The target was a DUF2249 domain-containing protein from the Terrabacteria group.

Target sequence: MSENTQTANSSQTASAPVETLDVRTIVPMNRHTLIFQTFDALSNGAAFELVNDHDPKPLYYQFAAEMPGAFTWDYIERGPAVWRVRIGKPTKATLETESGKVG

Starting nanobody, numbered sequentially along the chain: QVQLQESGGGLVQPGGSLRLSCAASGSLFILNFMGWYRQTPGNQRELVATIHSVGFKLYADSLKGRFTISRENAENTVYLQMNSLKPEDTAIYYCKYKLLRDRYYSEDYWGQGTQVTVSS

Predicted complex (target, then binder):
């Protein structure tokens, strides 16, 4: 079975429905755990839509720090009451090797 | 520890249906995923479907529509309804219980696997 995934799978989010994870009904202390475990369960090229009651910016920084180049992050709705972010795995994990740092 | 009891595999003709079930027991935790992965010889296990205790579901894209996952939390049991089976669905299907303790810790428990064979 050939793998026929495009690097632009995340750009197809509007035409490919994804499951919604609404954490507004989850006690706050469990939200990040649930979100990370949902992400871990995704297949490469898959995504889910996070629904939150505030901007999940600290979560973004945690993803960026722990999994650079290994996730996608697209705001769908930017509040103020409801925040929706499509979070996914790229079809190929890209190790970020260039930071622009010169010694 | 978590123990998993799988059932429902077997031999089926193309176009047929099977229903897998998996019951979890032991030291269970309220936040968990239960579901199935499948494996063919020479390949890694791939996600088929999984369902969180809060009701969130994930499917392999190619199987969505043919396979349906559901769970009964009171029995800690998950079901996979597999319809319109094709020879390419032949694999060992493993139940997985993923325990979610915090954002950095999960523990995976696997069943022994059940063979699904689709052939005439």
């Amino acid at each position: 079975m050939s793998e026929n995934t495009q690097t632009a799978n995340s750009s197809q989010t509007a035409s490919a429905p994804v499951e919604t994870l609404d954490v507004r009904t989850i006690v706050p202390m469990n939200r990040h755990t649930l979100i990370f475990q949902t992400f871990d369960a995704l297949s490469n090229g898959a995504a889910f839509e996070l629904v939150n009651d505030h901007d999940p910016k600290p979560l973004y920084y945690q993803f960026a720090a722990e999994m650079p180049g290994a996730f996608t992050w697209d705001y769908i709705e930017r509040g103020p009451a409801v925040w929706r972010v499509r979070i996914g795995k790229p079809t190929k994990a890209t190790l970020e090797t260039e930071s622009g740092k010169v010694g | 520890q978590v123990q998993l009891q799988e059932s429902g595999g077997g031999l089926v003709q193309p176009g047929g249906s099977l229903r897998l079930s998996c019951a979890a027991s032991g030291s269970l935790f309220i936040l968990n995923f239960m579901g199935w992965y499948r494996q063919t010889p020479g390949n890694q296990r791939e996600l088929v479907a999984t369902i969180h205790s809060v009701g969130f579901k994930l499917y392999a894209d190619s199987l969505k529509g043919r396979f349906t996952i559901s769970r009964e939390n009171a029995e800690n049991t998950v079901y996979l309804q597999m319809n319109s089976l094709k020879p390419e669905d032949t694999a060992i299907y493993y139940c997985k219980y993923k325990l979610l303790r915090d954002r950095y810790y999960s523990e995976d428990y696997w069943g022994q696997g059940t063979q699904v064979t689709v052939s005439s």

Every structure and every effect on binding described here was computed, not measured.

The first mutant combined p.Phe56Pro in the binder's CDR2 with p.Asp102His and p.Tyr104Val in CDR3. Phe56 had packed against the target's Glu19, Thr20, Leu21, Thr38 and Phe48. Asp102 had grazed target Thr33 and Gln37, and Tyr104 had hydrogen-bonded to target Glu66. The replacements were predicted to weaken binding greatly, so the starting design remained the incumbent. No reliable pose emerged. Proline may have distorted CDR2, and valine lacked tyrosine's hydroxyl, but the effects could not be separated.

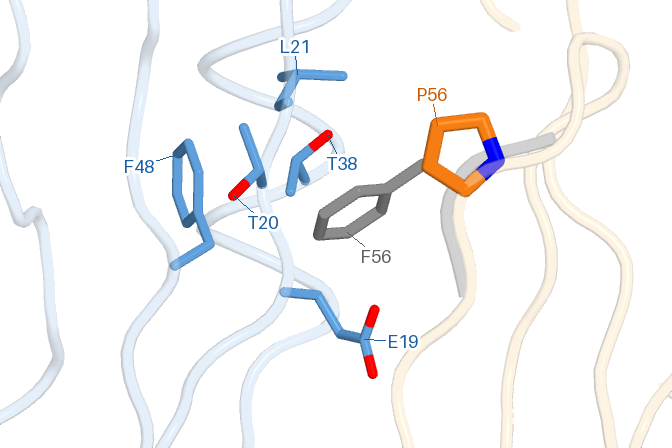
Replacement p.Phe56Pro, overlaid on the earlier pose, with the old side chain gray, the new one orange, and target Glu19, Thr20, Leu21, Thr38 and Phe48 blue. The close-ups each come from a single predicted structure, whose polar contacts are dashed; the description keeps to bonds found in a majority of the models.

The next mutant paired p.Phe56Leu with p.Lys57Arg, changing that same packing residue and a neighbor that only brushed target Glu19. Where both were made, predicted affinity climbed, and this mutant became the incumbent. Leu56 kept all of phenylalanine's partners, while Arg57 packed against Glu19 and formed a salt bridge and a backbone hydrogen bond with it. The pose shifted: binder Leu31 reached target Leu34, binder Asp102 gained a backbone hydrogen bond to target Gln37, and framework Lys64 lost its salt bridge to Glu19. Leucine apparently sufficed for the largely nonpolar patch and arginine suited the carboxylate, though neither was tested alone.

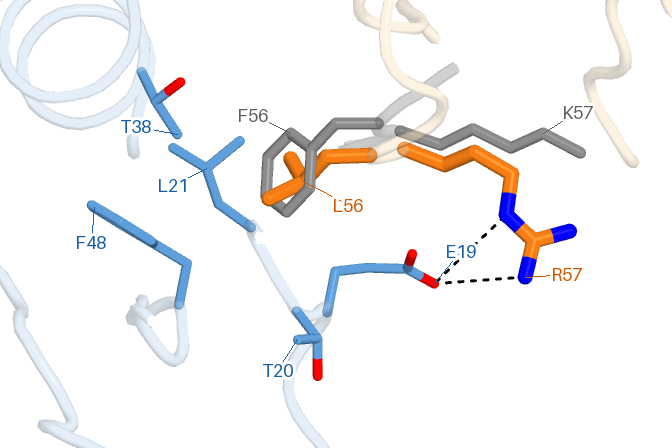
Replacements p.Phe56Leu and p.Lys57Arg beside target Glu19, Thr20, Leu21, Thr38 and Phe48.

Replacement p.Arg57Tyr altered the binder's new partner for target Glu19, and p.Ser106Ile altered a CDR3 residue in light contact with target Gln37. Given these changes, predicted binding dropped steeply, and both were discarded. The complex had no dependable arrangement, plausibly because neutral tyrosine could not sustain the salt bridge.

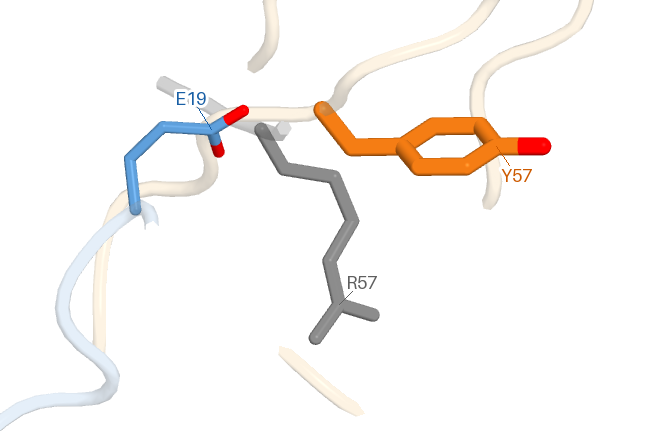
Replacement p.Arg57Tyr near target Glu19.

Next came p.Phe33Ile in CDR1 and p.Leu100Ile in CDR3. Phe33 had rested on the target's helical Gln37, Thr38 and Ala41, and Leu100 on Gln37. With the pair included, the binder was expected to underperform the incumbent by a wide margin. Its placement was uncertain. Both positions stayed hydrophobic, so isoleucine's branching close to the backbone may have fitted poorly against the helix.

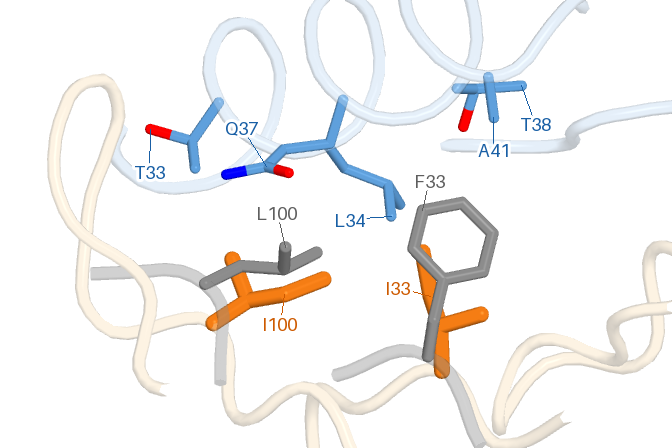
Replacements p.Leu100Ile and p.Phe33Ile with target Thr33, Leu34, Gln37, Thr38 and Ala41.

Another mutant carried p.Asp102Leu and p.Tyr104Trp. Asp102 had made the backbone hydrogen bond to target Gln37, while Tyr104 by now only skimmed target Gln37 and Glu66. When the binder took on these replacements, its modelled engagement was severely impaired, and neither was kept. No credible pose was found; the larger side chains may have reshaped CDR3.

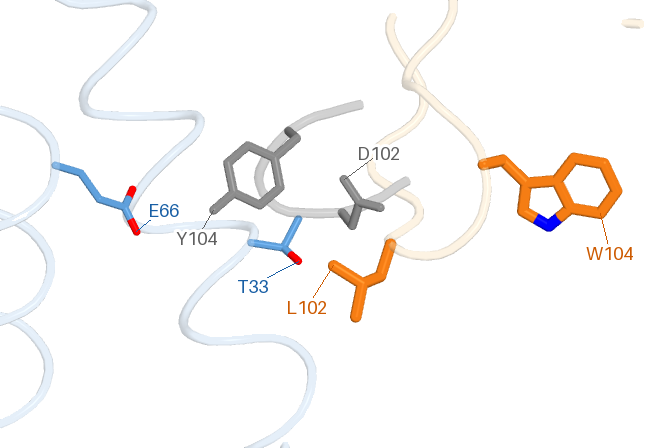
Replacements p.Asp102Leu and p.Tyr104Trp, overlaid on the earlier pose, near target Thr33 and Glu66.

Replacements p.Phe33Leu, p.Tyr104Phe and p.Tyr105Phe changed the binder's ring on target Gln37, Thr38 and Ala41, and two tyrosines at the fringe of Gln37. In prediction, this mutant's binding fell far short of the incumbent's. It had no settled position on the target. The loss of a ring or of either hydroxyl could have been responsible.

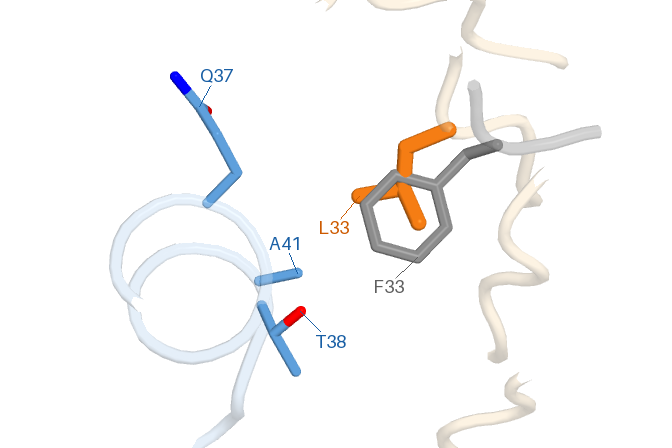
Replacement p.Phe33Leu with target Gln37, Thr38 and Ala41.

Binder Tyr105 and Ser106, both marginal neighbors of target Gln37, then underwent p.Tyr105Trp and p.Ser106Thr. The pair was predicted to weaken binding sharply and was set aside. No trustworthy pose resulted, and such slight original contacts did not explain the loss.

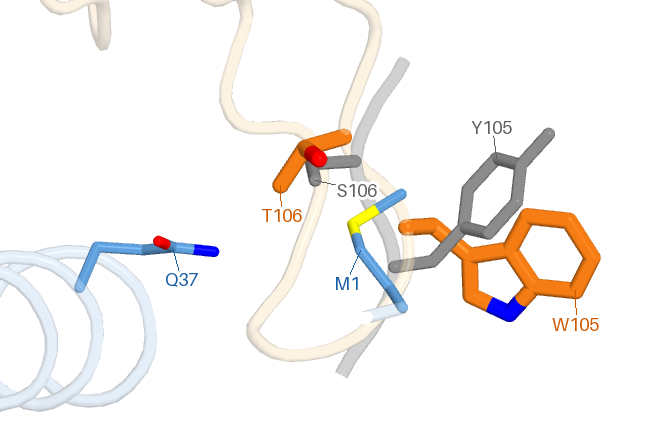
Replacements p.Ser106Thr and p.Tyr105Trp with target Met1 and Gln37.

The following mutant joined p.Leu58His, at a CDR2 residue lying against target Ala41, with p.Ser106Pro, at the edge of target Gln37. Where these were made, computed affinity slipped a long way, and the incumbent stood. The binding geometry was unresolved. Polar histidine may have been a poor partner for alanine's methyl group, or proline may have constrained CDR3.

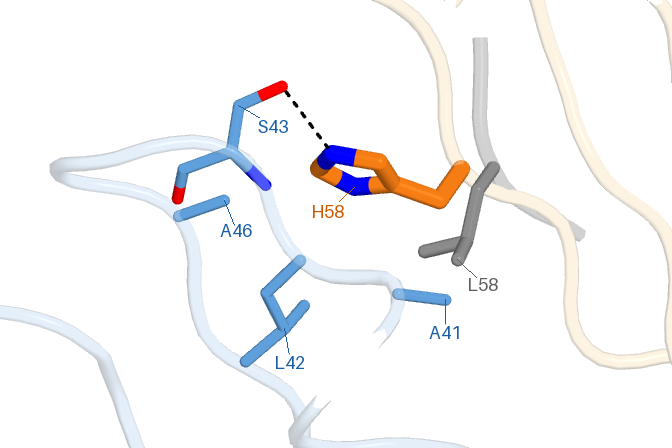
Replacement p.Leu58His near target Ala41, Leu42, Ser43 and Ala46.

Replacements p.His52Tyr and p.Leu58Met both fell in CDR2, where His52 had hydrogen-bonded to target Thr38 and Leu58 had met target Ala41. Given both, predicted binding dropped heavily, and neither was retained. With no convincing pose to inspect, crowding by the longer side chains remained only a possibility.

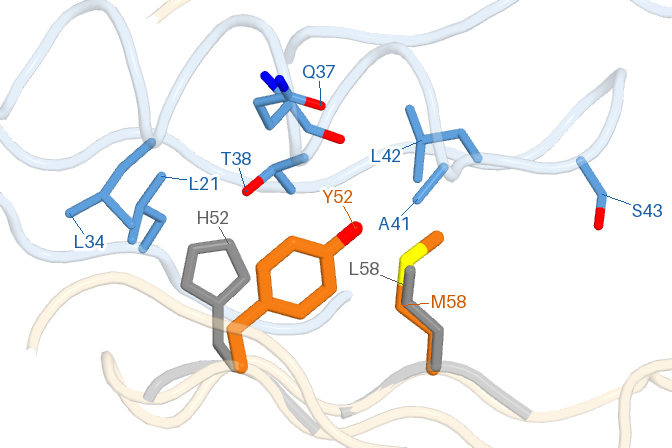
Replacements p.Leu58Met and p.His52Tyr, overlaid on the earlier pose, with target Leu21, Leu34, Thr38, Ala41 and Leu42.

In CDR1, p.Leu31Tyr accompanied p.Phe33Val. Leu31 had packed on target Asn30, Thr33 and Leu34, and Phe33 farther along the same helix. As long as these were included, the binder was expected to trail the incumbent badly. It could not be placed with confidence. Tyrosine may have been too bulky, or valine too short to reach the helix.

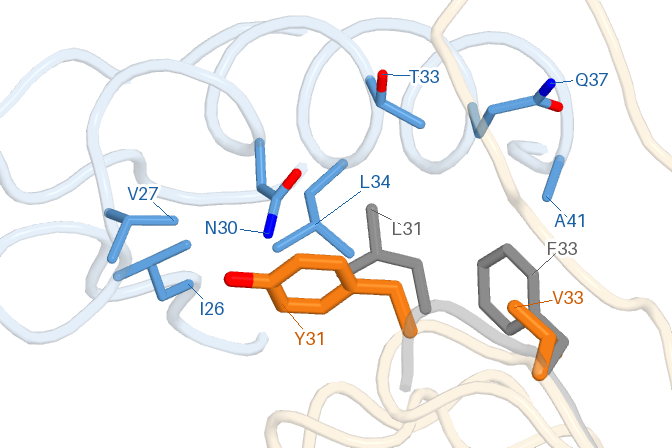
Replacements p.Leu31Tyr and p.Phe33Val, overlaid on the earlier pose, with target Asn30, Thr33, Leu34, Gln37 and Ala41.

A further mutant carried p.His52Arg, p.Leu56Arg and p.Arg103Gln. His52 had bonded to target Thr38, Leu56 had occupied the patch around target Leu21 and Phe48, and Arg103 had packed on target Phe36 while forming a salt bridge with Glu66. Once the binder took these on, its predicted engagement was greatly impaired, and all were rejected. No firm pose remained. Putting charge into a nonpolar patch and removing it from an ion pair were both plausible costs.

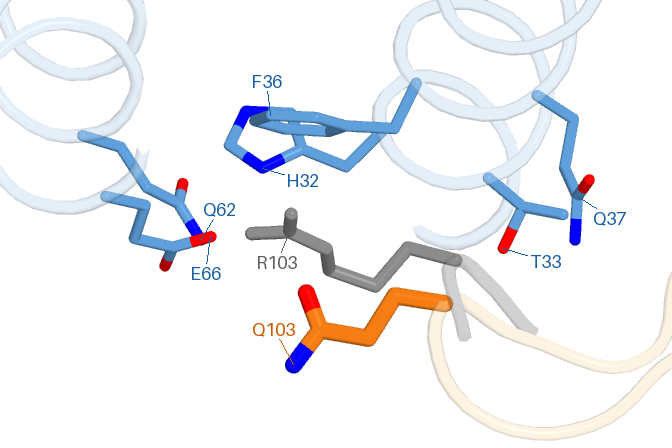
Replacement p.Arg103Gln, overlaid on the earlier pose, near target Phe36, Gln62 and Glu66.

Replacement p.Ile30Arg changed a CDR1 residue that scarcely met target Asn30, and p.Arg57Leu changed the partner of target Glu19. This mutant's computed binding lagged far behind the incumbent's, and its pose was unreliable. As with tyrosine, losing the positive charge at 57 was a likely contributor, although again it was not isolated.

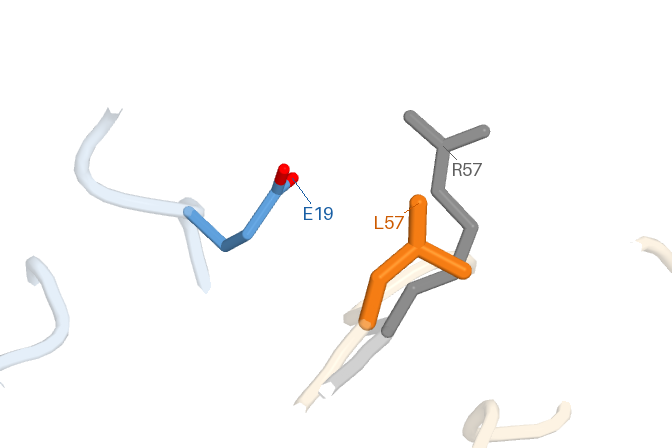
Replacement p.Arg57Leu beside target Glu19.

Replacements p.Leu58Val, p.Leu100Phe and p.Asp102Gln followed. Leu58 had touched target Ala41, while Leu100 had packed on target Gln37 and Asp102 had formed a backbone hydrogen bond with it. Together they were predicted to weaken binding substantially and were dropped. No clear pose emerged; the larger CDR3 residues may have crowded Gln37.

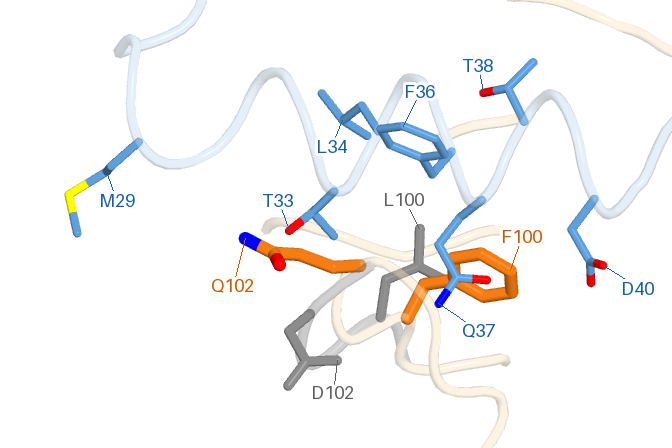
Replacements p.Leu100Phe and p.Asp102Gln, overlaid on the earlier pose, near target Thr33, Leu34, Phe36, Gln37 and Asp40.

The next combination was p.Phe33Met, p.His52Val and p.Asp102Thr. Phe33 had covered target Gln37, Thr38 and Ala41, His52 had hydrogen-bonded to Thr38, and Asp102 had made its backbone bond to Gln37. Where these replacements were made, modelled affinity climbed, giving a new incumbent. Met33 packed on Gln37 and Ala41, Val52 exchanged the hydrogen bond for packing on target Leu34, and Thr102 preserved the backbone bond. Flexible, unbranched methionine may have followed the helix better than isoleucine, leucine or valine had, and Val52 offered Leu34 a nonpolar partner. The credit belonged to the set.

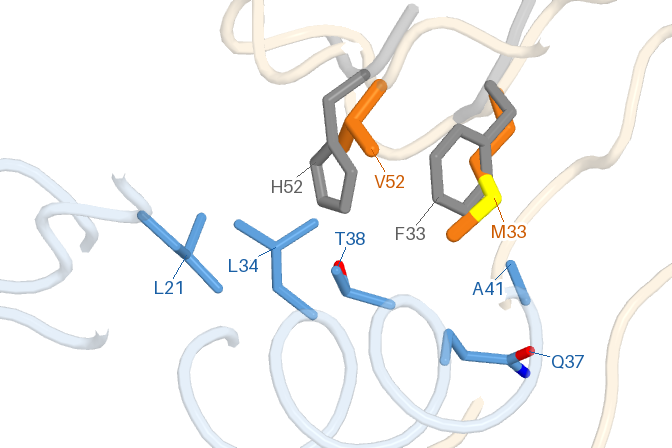
Replacements p.Phe33Met and p.His52Val with target Leu21, Leu34, Gln37, Thr38 and Ala41.

Replacements p.Leu58Ile, p.Thr102Gln and p.Arg103Leu were then combined. Leu58 had packed on target Ala41, and Thr102 had bonded to target Gln37. Arg103 had lain against target Phe36, with a backbone hydrogen bond to Thr33, a hydrogen bond to Gln62 and a salt bridge to Glu66. Given these changes, predicted binding dropped steeply, and the incumbent stayed. The pose was indeterminate. Leucine could not reproduce arginine's polar side-chain contacts, making position 103 a reasonable suspect.

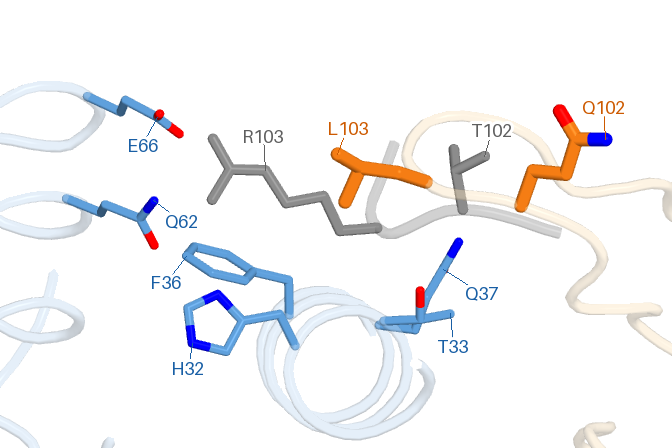
Replacements p.Arg103Leu and p.Thr102Gln, overlaid on the earlier pose, near target Thr33, Phe36, Gln37, Gln62 and Glu66.

Within CDR3, p.Lys98Ala, p.Thr102Asn and p.Ser106Gly came together. Lys98 had grazed target Gln37 and Asp40, Thr102 had held the backbone bond to Gln37, and Ser106 had just reached that residue. With these included, the binder was expected to underperform the incumbent greatly. No secure pose was obtained, and the old contacts offered little explanation, although glycine may have loosened the loop.

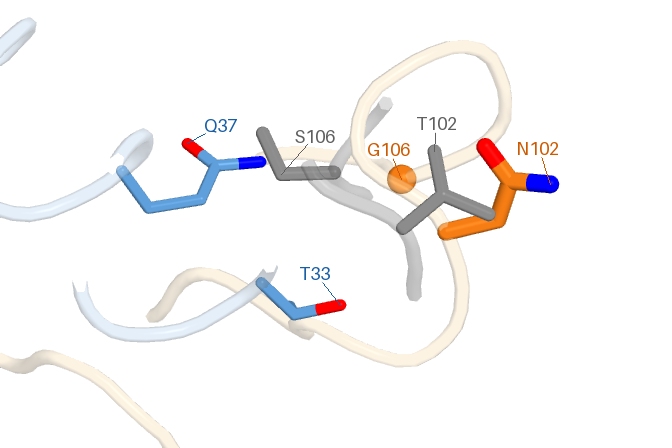
Replacements p.Thr102Asn and p.Ser106Gly, overlaid on the earlier pose, with target Thr33 and Gln37.

Replacement p.Met33Asn altered the binder residue on target Gln37 and Ala41, while p.Arg101Ile altered one that brushed target Thr33. When the binder took on both, its predicted engagement was strongly impaired, so they were abandoned. Neither new residue kept a consistent contact with the target. Asparagine was probably too short and polar to reproduce methionine's packing.

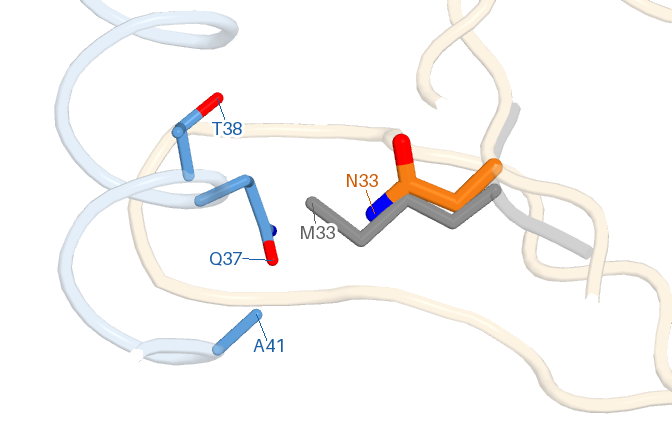
Replacement p.Met33Asn with target Gln37, Thr38 and Ala41.

In CDR2, p.Val54Thr was paired with p.Leu58Ile. Val54 had packed on target Leu34, and Leu58 on target Ala41. This mutant's predicted binding outperformed the incumbent's, and both replacements were kept. Thr54 now packed on target Leu21, and Ile58 reached Leu42 as well as Ala41, although binder Arg57 lost its backbone hydrogen bond to target Glu19. Broader nonpolar packing may have outweighed that loss. Because Ile58 was compatible with a gain here, its earlier setback probably arose from the accompanying changes at 102 and 103.

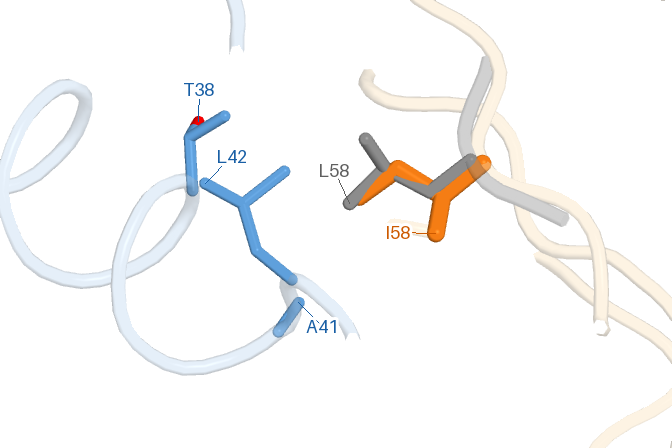
Replacement p.Leu58Ile with target Thr38, Ala41 and Leu42.

That mutant was the best overall, carrying p.Phe33Met, p.His52Val, p.Val54Thr, p.Phe56Leu, p.Lys57Arg, p.Leu58Ile and p.Asp102Thr. It was predicted to bind far better than the starting design, although its modelled interface was only moderately certain.

Final sequence: QVQLQESGGGLVQPGGSLRLSCAASGSLFILNMMGWYRQTPGNQRELVATIVSTGLRIYADSLKGRFTISRENAENTVYLQMNSLKPEDTAIYYCKYKLLRTRYYSEDYWGQGTQVTVSS

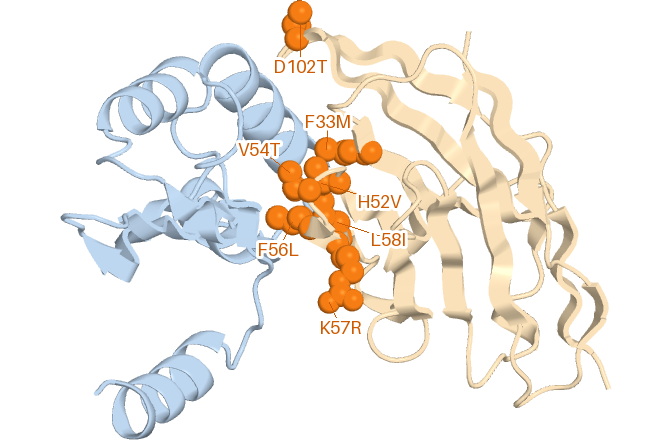
The whole final complex, with the target pale blue, the binder pale orange and side chains that differ from the start shown as orange spheres.

For this target, the predictions favored moderately sized nonpolar side chains on the helix and the adjoining strands. Binder Leu31 lay on target Asn30 and Thr33, and Met33 on Gln37, Thr38 and Ala41. Binder Leu56 filled the patch around target Leu21 and Phe48, supported by Thr54 on Leu21 and Ile58 on Ala41 and Leu42, with a small valine at 52. The favored design also had arginines at 57 and 103, paired with target Glu19 and Glu66, and Tyr104 hydrogen-bonded to Glu66. Around target Gln37, binder Leu100 supplied packing, while Thr102 and Tyr105 made backbone hydrogen bonds.

The predictions disfavored mutants that removed either arginine, put proline or charge at 56, placed branched aliphatic or short polar residues at 33, or added bulk at 52, 100 or 102. Mutants altering positions 104 to 106 also fared poorly, even where contacts were light. Because every mutant carried several replacements, these preferences described combinations more securely than single residues.